# Reshaping a minibinder against a bacterial DUF669 protein

The surface covered by this 63-residue helical minibinder was a patchwork of strands, loops and a helix on a bacterial DUF669 domain-containing protein. It offered exposed aromatic rings among polar and charged side chains.

Target sequence: MDLEQYGGLEVSQEDEQIAPGKYVMQYLEETEIRNDSGWIGCRMTFQIQGPKHQGRLVSGLFTVANPNSPKSVEIGKTELSALASSCGLTELKNTEQLKGIRFNGVVKINDNGYAELDPAYGKNFSRCEQGESILPKEEVAEPKPIEVDPLDSEEIPF

Starting binder: SKKMKYEIYLELAKELAKNHPELKAKYNEFMKDKKGMEPFEVEAHFNHLGLKDEAKKVLKEQQ

The predicted pose of the binder on its target:
Amino acid sequence: MDLEQYGGLEVSQEDEQIAPGKYVMQYLEETEIRNDSGWIGCRMTFQIQGPKHQGRLVSGLFTVANPNSPKSVEIGKTELSALASSCGLTELKNTEQLKGIRFNGVVKINDNGYAELDPAYGKNFSRCEQGESILPKEEVAEPKPIEVDPLDSEEIPF
Amino acid sequence: SKKMKYEIYLELAKELAKNHPELKAKYNEFMKDKKGMEPFEVEAHFNHLGLKDEAKKVLKEQQ
């Protein structure tokens, strides 16, 4: 089939890398992950609402069970509790409670070069205002990405 | 500038802990806590305990 007679197809180059920084996000869905050790994780997918990269997806991984590490479970509970609190919830019994609620999250670039959620033991979750537009008419100035290499710069004072 | 990977910072923290009691305490806590953790949790925990930051701090004091 000759695609040129139908105007051809443009190959998209729109997957600009999501810069590390703080974004308004909302929860979309999760996948449960299990392995043979008895570890159970919750991989949550979040959609960026802005100020940049609106509509782009990032994921975060949260431990929900690990019989081999009580510390692992403690950390996962702390992070999920902070996420819930950043959404204005006082408890999280079902992840459906997170839907439709905006919060501030932080994105980092992982060792494979992909953007992912950085919960930092819950320190990187915070409340955002729920009734304001976050569309880029007047970009919310908060998360201005610093132009750096994907490898974090380790500046040594001279 | 070049980012140091977790593994490099781990070895540095181990060496520095020999002569820095506070770093040694954090290093020993990390080594106990990491048992049974998934790999993604181990690096996050190393950073959370401040081992990366302490190693960087000690290196800068040597300048």

Nothing was measured in the lab: every structure and outcome here was computed. Each step made substitutions in the current lead, the best binder so far, and was compared with it.

## The third helix and the binder's periphery

Step 1 combined Glu41Asn and Gln63His. Glu41, in the binder's third helix, hydrogen-bonded to the target's Thr63 and Ser72, while Gln63, at the chain's end, had no stable contact. The predicted affinity of the pair trailed that of the current lead by a wide margin. No reliable bound arrangement emerged. Asparagine, shorter and uncharged, may have failed to reach those hydroxyls, though neither substitution was tested alone.

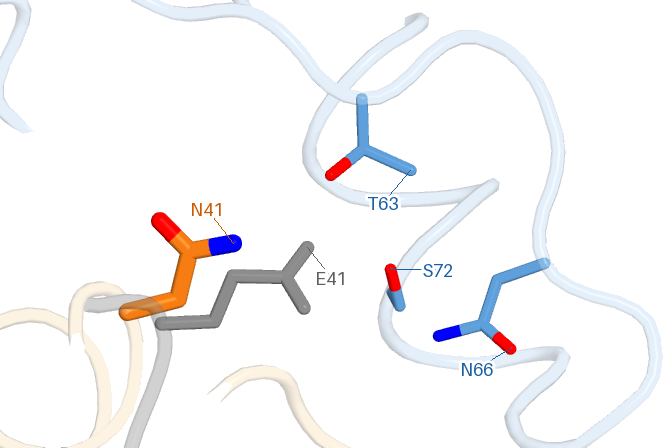
Glu41Asn, overlaid on the earlier pose near the target's Thr63, Asn66 and Ser72, with the old side chain gray, the new one orange and target residues blue. Only one of the repeated predictions is pictured each time, with dashes for its possible hydrogen bonds; the text goes by what most predictions agree on, which may be fewer bonds.

Step 2 made Phe40Leu and Lys56Asp. Phe40 rested against the target's Trp39 and Leu61, and Lys56, in the fourth helix, had no regular partner. With these substitutions, the model suggested, the binder might well bind just as before, so the lead stayed. Neither new residue held a contact, but the binder shifted and its Glu41 gained a hydrogen bond to the target's Trp39, perhaps offsetting the lost packing.

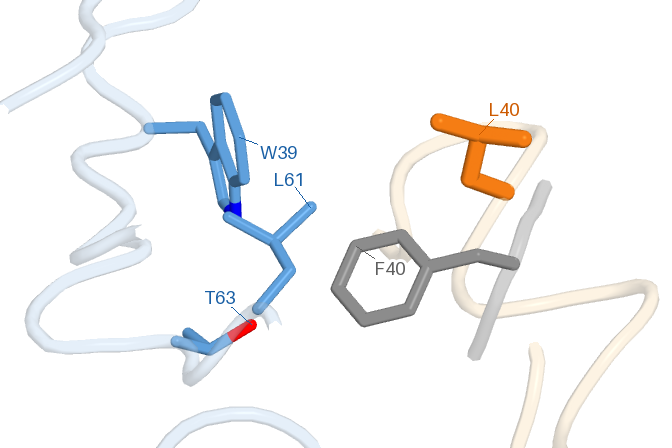
Phe40Leu beside the target's Trp39, Leu61 and Thr63.

Step 3 made Met4Ile, in the binder's opening loop, where methionine had no lasting hold on the target. With this engineered in, the target was predicted to find the binder an essentially unchanged partner. The pose moved, but isoleucine also stayed clear of the target, which probably explained the indifference. It was not kept.

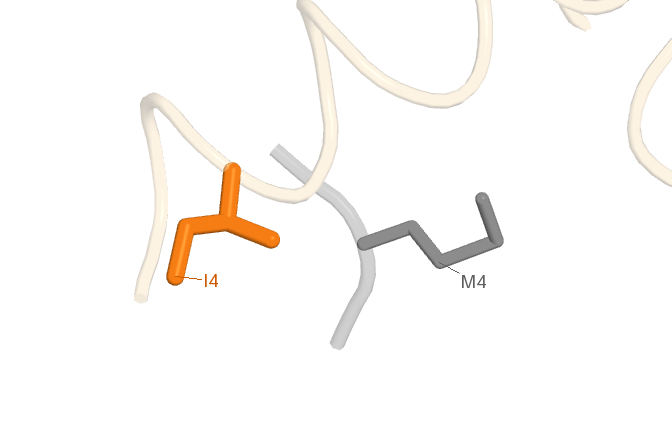
Met4Ile, with the old binder overlaid on the new pose and no target residue near enough to draw.

Step 4 paired Tyr9Arg, in the first helix, with Lys56Arg. Neither original residue consistently touched the target. As far as predicted binding went, the pair was severely detrimental. The complex could not be placed with confidence, and the earlier contacts offered no explanation.

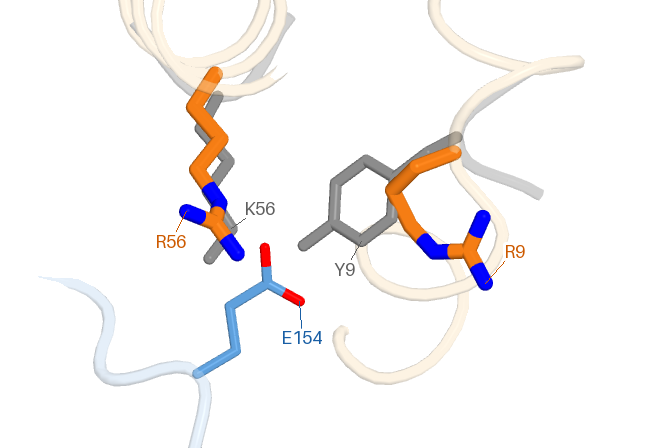
Tyr9Arg and Lys56Arg, overlaid on the earlier pose, with the target's Glu154.

## The loop between the second and third helices

Step 5 made Gly36Gln and Lys56His. The backbone of Gly36 hydrogen-bonded to the target's Asn66, whereas Lys56 was unengaged. The computed affinity fell far short of the current lead's, and no dependable pose was found. Glycine allows backbone angles that other residues resist, so a side chain may have strained this loop, although the histidine could have contributed.

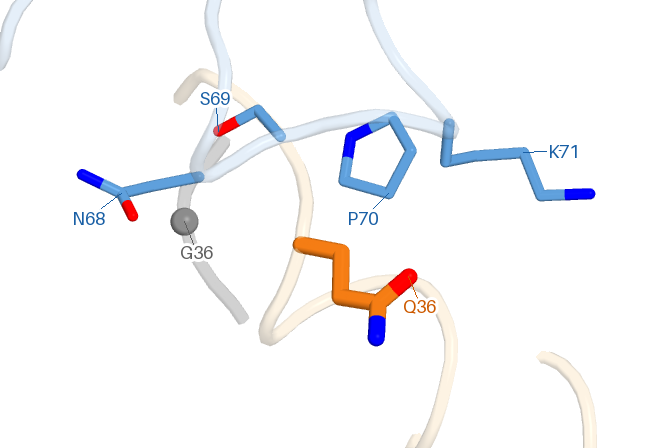
Gly36Gln near the target's Asn68, Ser69, Pro70 and Lys71.

Step 6 combined Tyr9Phe with Met37Pro. Tyr9 had no settled contact, and Met37 lay against the target's Lys71. With both, the binder was expected to bind far less avidly. Its position became uncertain. Proline would restrict the loop and remove methionine's long packing surface, but the loss of the tyrosine hydroxyl could not be ruled out as a cause.

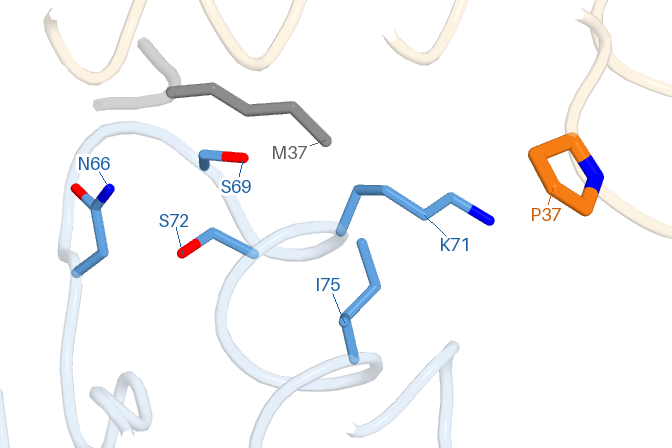
Met37Pro, overlaid on the earlier pose near the target's Asn66, Lys71, Ser72 and Ile75.

## The side facing the target's Asp111

Step 7 made Lys52Arg, in the fourth helix, where lysine had no persistent partner. Once this was engineered in, the target was predicted to find the binder a tighter partner, and the variant became the current lead. Arg52 formed salt bridges with the target's Asp111 and Asp149, and the binder's Leu59 settled against the target's Leu151. Because the charge was unchanged, the gain probably came from arginine's reach and its broad guanidinium group, which can engage several carboxylate oxygens.

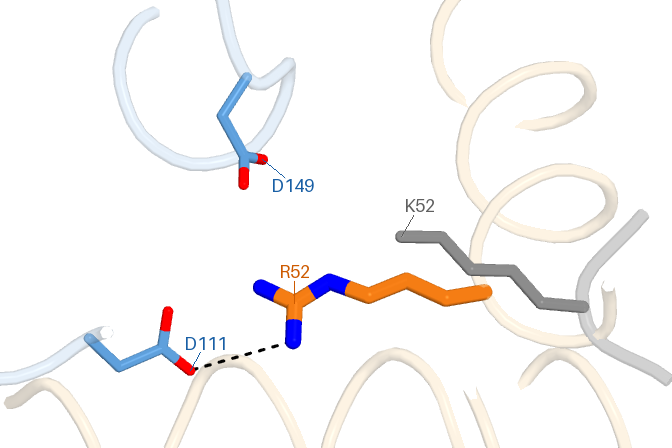
Lys52Arg with the target's Asp111 and Asp149.

Step 8 made Lys2Tyr and Tyr9Glu. In the new lead, Lys2 lay against the target's Asp111 and Asn112, while Tyr9 hydrogen-bonded to the target's Asp149 and packed against that residue and Leu151. For modelled binding, the pair was highly detrimental, and it left no trustworthy pose. Removing a positive charge and adding a negative one plausibly suited this acidic surface poorly.

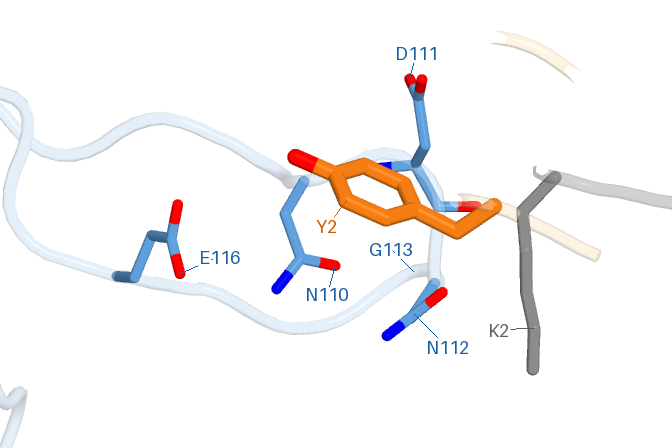
Lys2Tyr, overlaid on the earlier pose near the target's Asn110, Asp111 and Asn112.

Step 9 joined Lys2Tyr to Glu43Tyr. Lys2 had the same contacts as before, and Glu43 sat near the like charge of the target's Asp111. The affinity predicted for this pair lagged far behind the current lead's. Again the binder could not be reliably placed. Any relief of repulsion was evidently insufficient, and suspicion fell on the recurring Lys2Tyr, though it was never isolated.

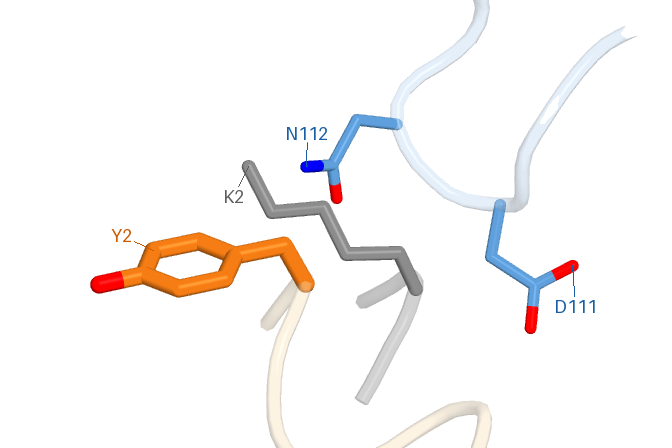
Lys2Tyr, overlaid on the earlier pose beside the target's Asp111 and Asn112.

Step 10 made Lys5Ser and His48Phe. Lys5 packed against the target's Leu151 and formed a salt bridge with its Asp152, while His48 leaned on the target's Tyr121. With these, the prediction ran, the binder might well bind less avidly. Phe48 packed against the target's Tyr121 and Lys123, but Ser5 only grazed its Asp111. The pose shifted, parting the binder's Ile8 from the target's Leu151 and Tyr9 from Asp149. Serine probably lacked the length and charge to anchor the first helix.

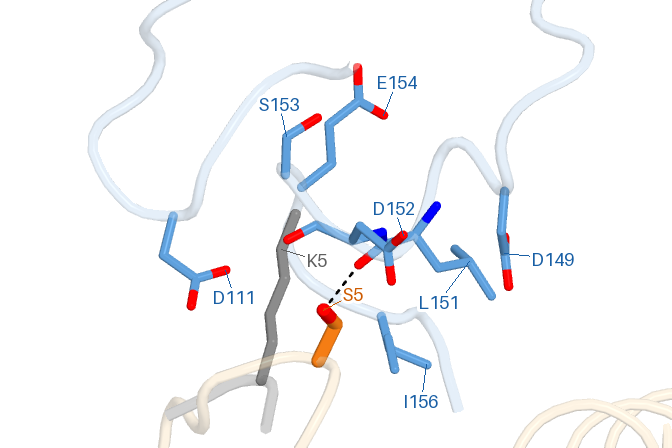
Lys5Ser near the target's Asp111, Asp149, Leu151 and Asp152.

## The first helix and the loop

Step 11 combined Ile8Met and Glu38Lys. Ile8 touched the target's Leu151, and Glu38 hydrogen-bonded to the target's Asn35 and lay against its Trp39. With the pair built in, the target was expected to find a much looser partner. No convincing complex emerged. The charge reversal was the more drastic change and seemed the likelier cause, but the two were not separated.

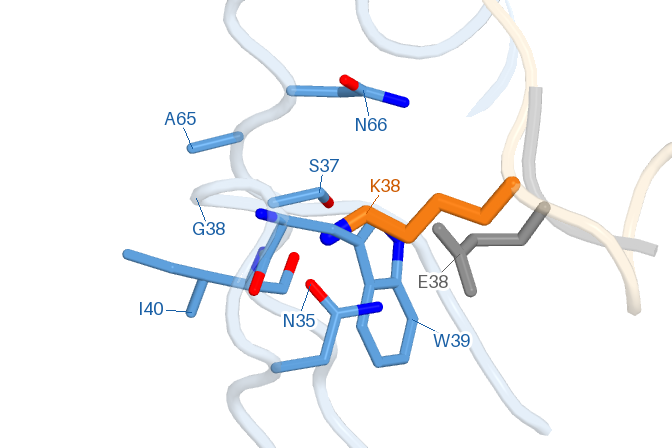
Glu38Lys, overlaid on the earlier pose near the target's Asn35, Ser37 and Trp39.

Step 12 made Gly36Ile alone, at the residue whose backbone bonded to the target's Asn66. As far as computed binding went, it was strongly detrimental. Ile36 packed against the target's Ser69 in place of that bond, and the binder's Glu29 and Asp33 gained salt bridges with the target's Lys71. These additions did not compensate. Together with step 5, this suggested that the loop depended on glycine's small size or flexibility.

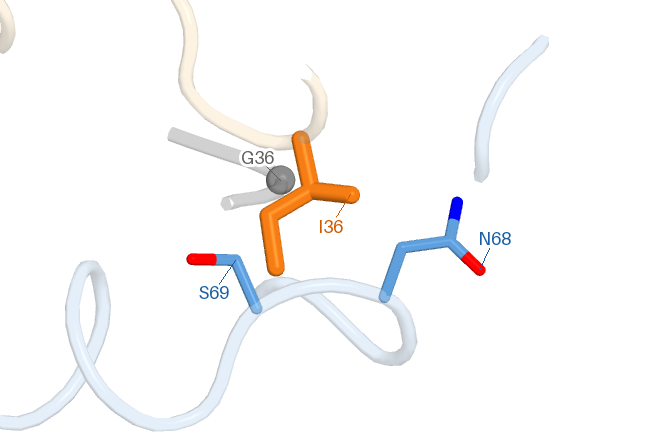
Gly36Ile beside the target's Asn68 and Ser69.

Step 13 made Ile8Asn, at the contact with the target's Leu151, and Glu43Lys, at the like-charge approach to its Asp111. The predicted affinity roughly equalled that of the current lead, which stayed. Lys43 formed a salt bridge with that aspartate, and the binder's His45 gained a backbone hydrogen bond to the target's Tyr121. However, the pose shifted, Asn8 held nothing, and the binder's Lys2 and Lys5 lost contacts. Better charge pairing may have been cancelled by a looser first helix.

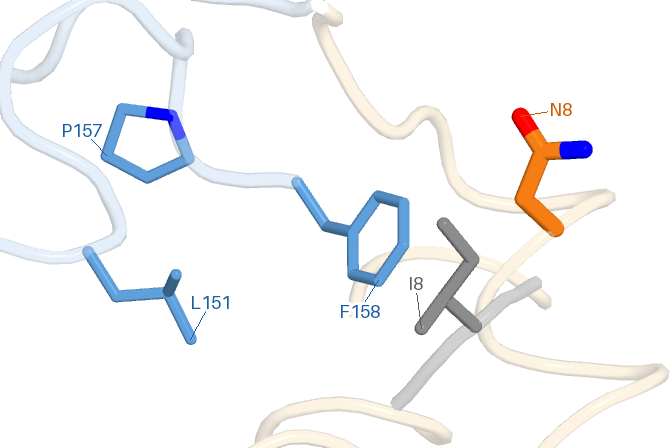
Ile8Asn near the target's Leu151, Pro157 and Phe158.

Step 14 made His48Lys, where histidine rested on the target's Tyr121. With it, the binder was expected to bind much as before, and it was not adopted. Lys48 packed against the same ring, suggesting that an aliphatic chain could stand in for histidine. Elsewhere, the binder's Lys5 replaced Lys2 against the target's Asp111, and Lys56 formed a salt bridge with the target's Asp149, without evident benefit.

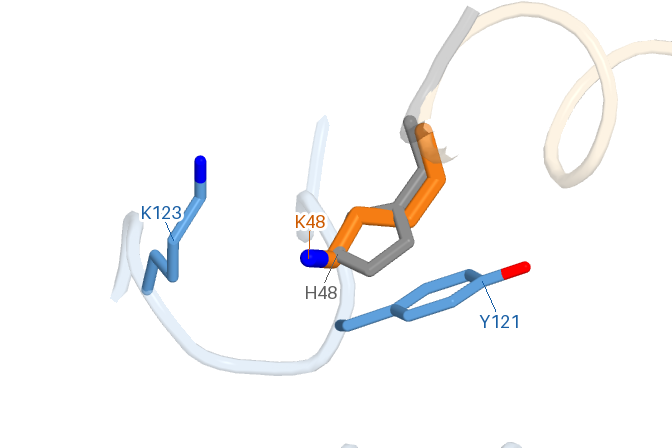
His48Lys with the target's Tyr121 and Lys123.

Step 15 paired Leu12Lys with Lys35Glu. Leu12, in the first helix, had no stable contact, and Lys35, in the loop, only brushed the target's Asn68 and Ser69. With both engineered in, the target was predicted to find a tighter partner, and this became the current lead. Neither new residue gained a contact. The binder's His45 added a backbone hydrogen bond to the target's Tyr121, Lys5 replaced Lys2 against the target's Asp111, and Leu59 left the target's Leu151. These contacts did not clearly explain the gain, which may have involved longer-range electrostatics, and neither substitution could be credited alone.

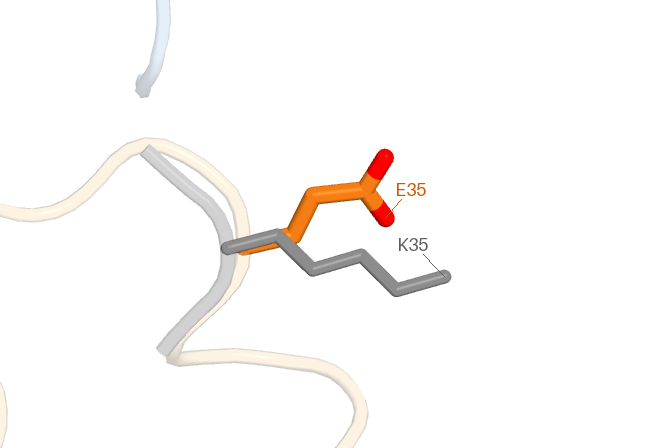
Lys35Glu, with no target residue near enough to draw.

## The face over the target's Trp39 and Tyr121

Step 16 made Lys5Asn and Ala44Phe. Lys5 now packed against the target's Asp111 and Leu151 and formed salt bridges with its Asp149 and Asp152. Ala44 just skimmed the target's Tyr121. For predicted binding, the pair was very detrimental. Asn5 merely grazed the target's Asp111, and Phe44 met its Lys108. The binder shifted, its Glu41 bonding to the target's Trp39 and Asn66 while Arg52 lost Asp111. Shortening the lysine probably cost an anchor, as in step 10, though phenylalanine's bulk may also have displaced the binder.

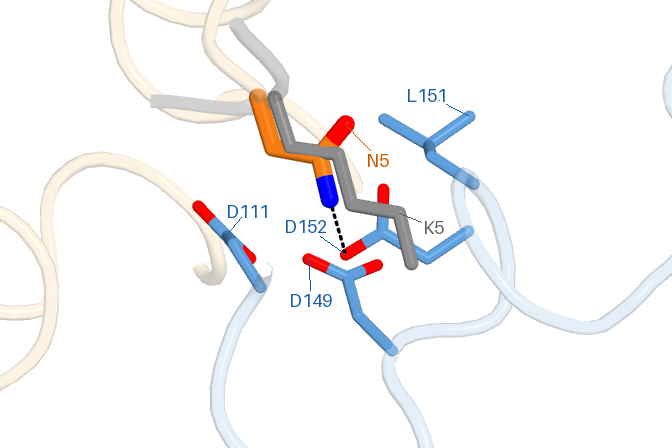
Lys5Asn near the target's Asp111, Asp149, Leu151 and Asp152.

Step 17 made Phe40Tyr and His48Asn, whose original rings lay against the target's Trp39 and Leu61, and its Tyr121, respectively. The modelled affinity trailed that of the current lead. Tyr40 kept its packing and hydrogen-bonded to the target's Thr63, while Asn48 touched the target's Ala120 and Tyr121. The pose shifted, and the binder's Glu41 again bonded to the target's Trp39 and Asn66. The added bonds did not explain the decline, and either substitution might have unsettled the fit.

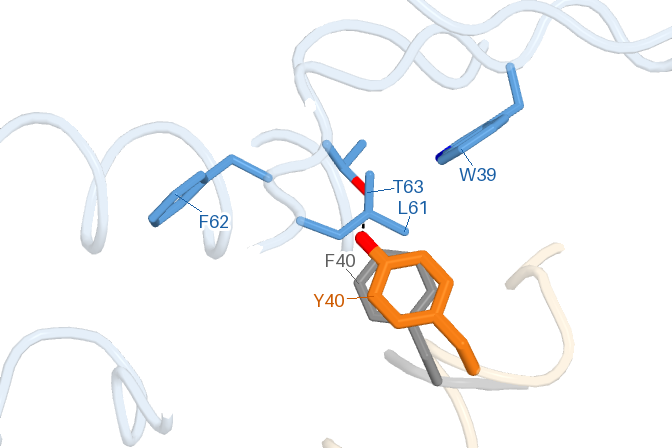
Phe40Tyr with the target's Trp39, Leu61, Phe62 and Thr63.

Step 18 combined Glu38Tyr and Lys60His. Glu38 hydrogen-bonded to the target's Asn35 and Ser37 and lay against its Trp39. Lys60 lightly touched the target's Glu147 and Pro150. With these, the binder was predicted to bind much less avidly. Tyr38 kept glutamate's contacts, and His60 held none. Despite new packing by the binder's Met4 and Glu41, its Lys5 and Arg52 lost the target's Asp111, and His45 lost its backbone bond. The damage may therefore have been indirect, or reflected the removal of either charge.

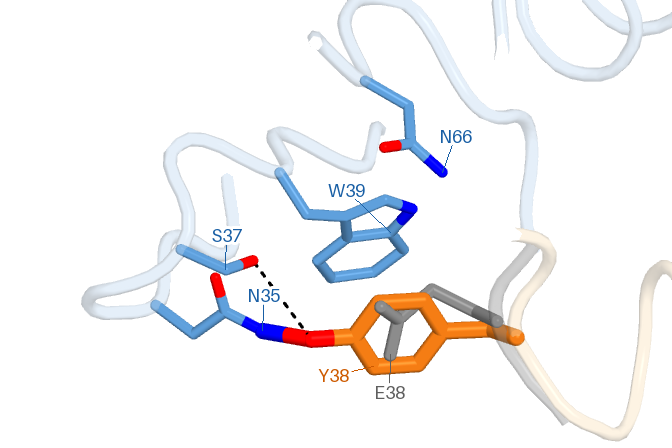
Glu38Tyr with the target's Asn35, Ser37, Trp39 and Asn66.

Step 19 made His45Tyr. Histidine packed against the target's Tyr121 and hydrogen-bonded to it, including through the backbone. With this engineered in, the target was expected to find a looser partner. Tyr45 packed against the target's Lys71 and Tyr121 but lost the hydrogen bonds. The binder's Lys5 and Arg52 also left the target's Asp111, and Glu38 lost its bond to the target's Ser37. The larger ring probably could not reproduce histidine's bonding geometry.

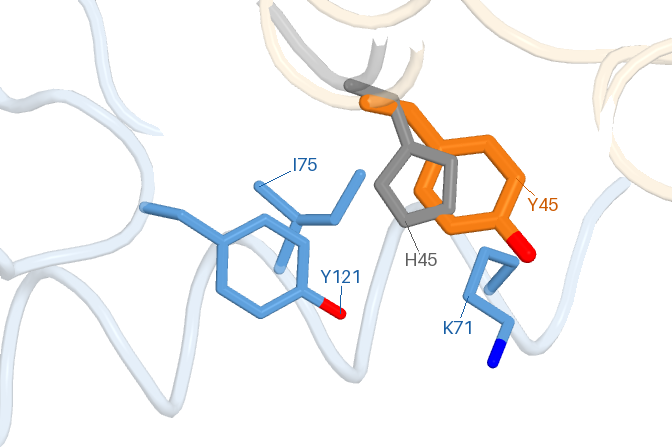
His45Tyr with the target's Lys71, Ile75 and Tyr121.

## The whole interface

The best design came from step 15 and carried Leu12Lys, Lys35Glu and Lys52Arg. It was predicted to bind far better than the starting binder, with a confidently modelled interface.

Final binder: SKKMKYEIYLEKAKELAKNHPELKAKYNEFMKDKEGMEPFEVEAHFNHLGLRDEAKKVLKEQQ

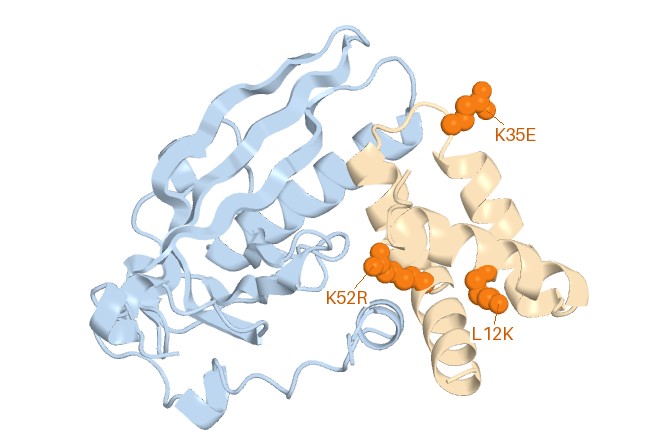
The final complex, with the target pale blue, the binder pale orange and side chains differing from the start as orange spheres.

The predictions favored long, positive side chains facing the target's aspartates. The clearest case was Arg52, paired with the target's Asp111. The binder's Lys5 reached the target's Asp149 and Asp152, supported by Ile8 and Tyr9 against the target's Leu151, while the binder's Lys56, Leu59 and Gln63 covered the target's Pro150. Lys12 and Glu35 were favored as a pair, for uncertain reasons.

In the core, the strongest evidence, from single substitutions, favored keeping Gly36 at the target's Asn66 and His45 at its Tyr121. Paired substitutions pointed more tentatively to keeping Met37 against the target's Lys71, Glu38 by its Asn35 and Ser37, and Glu41 by its Thr63 and Ser72. The binder's Phe40 covered the target's Trp39 and Leu61, although leucine was tolerated there in one pair, and binder position 48 accepted histidine or lysine.

Above all, the predictions argued against a side chain at binder position 36, a bulkier ring at 45 and, less certainly, a short neutral residue at 5. New contacts alone were a poor guide, since several variants gained them and were still predicted to bind more weakly.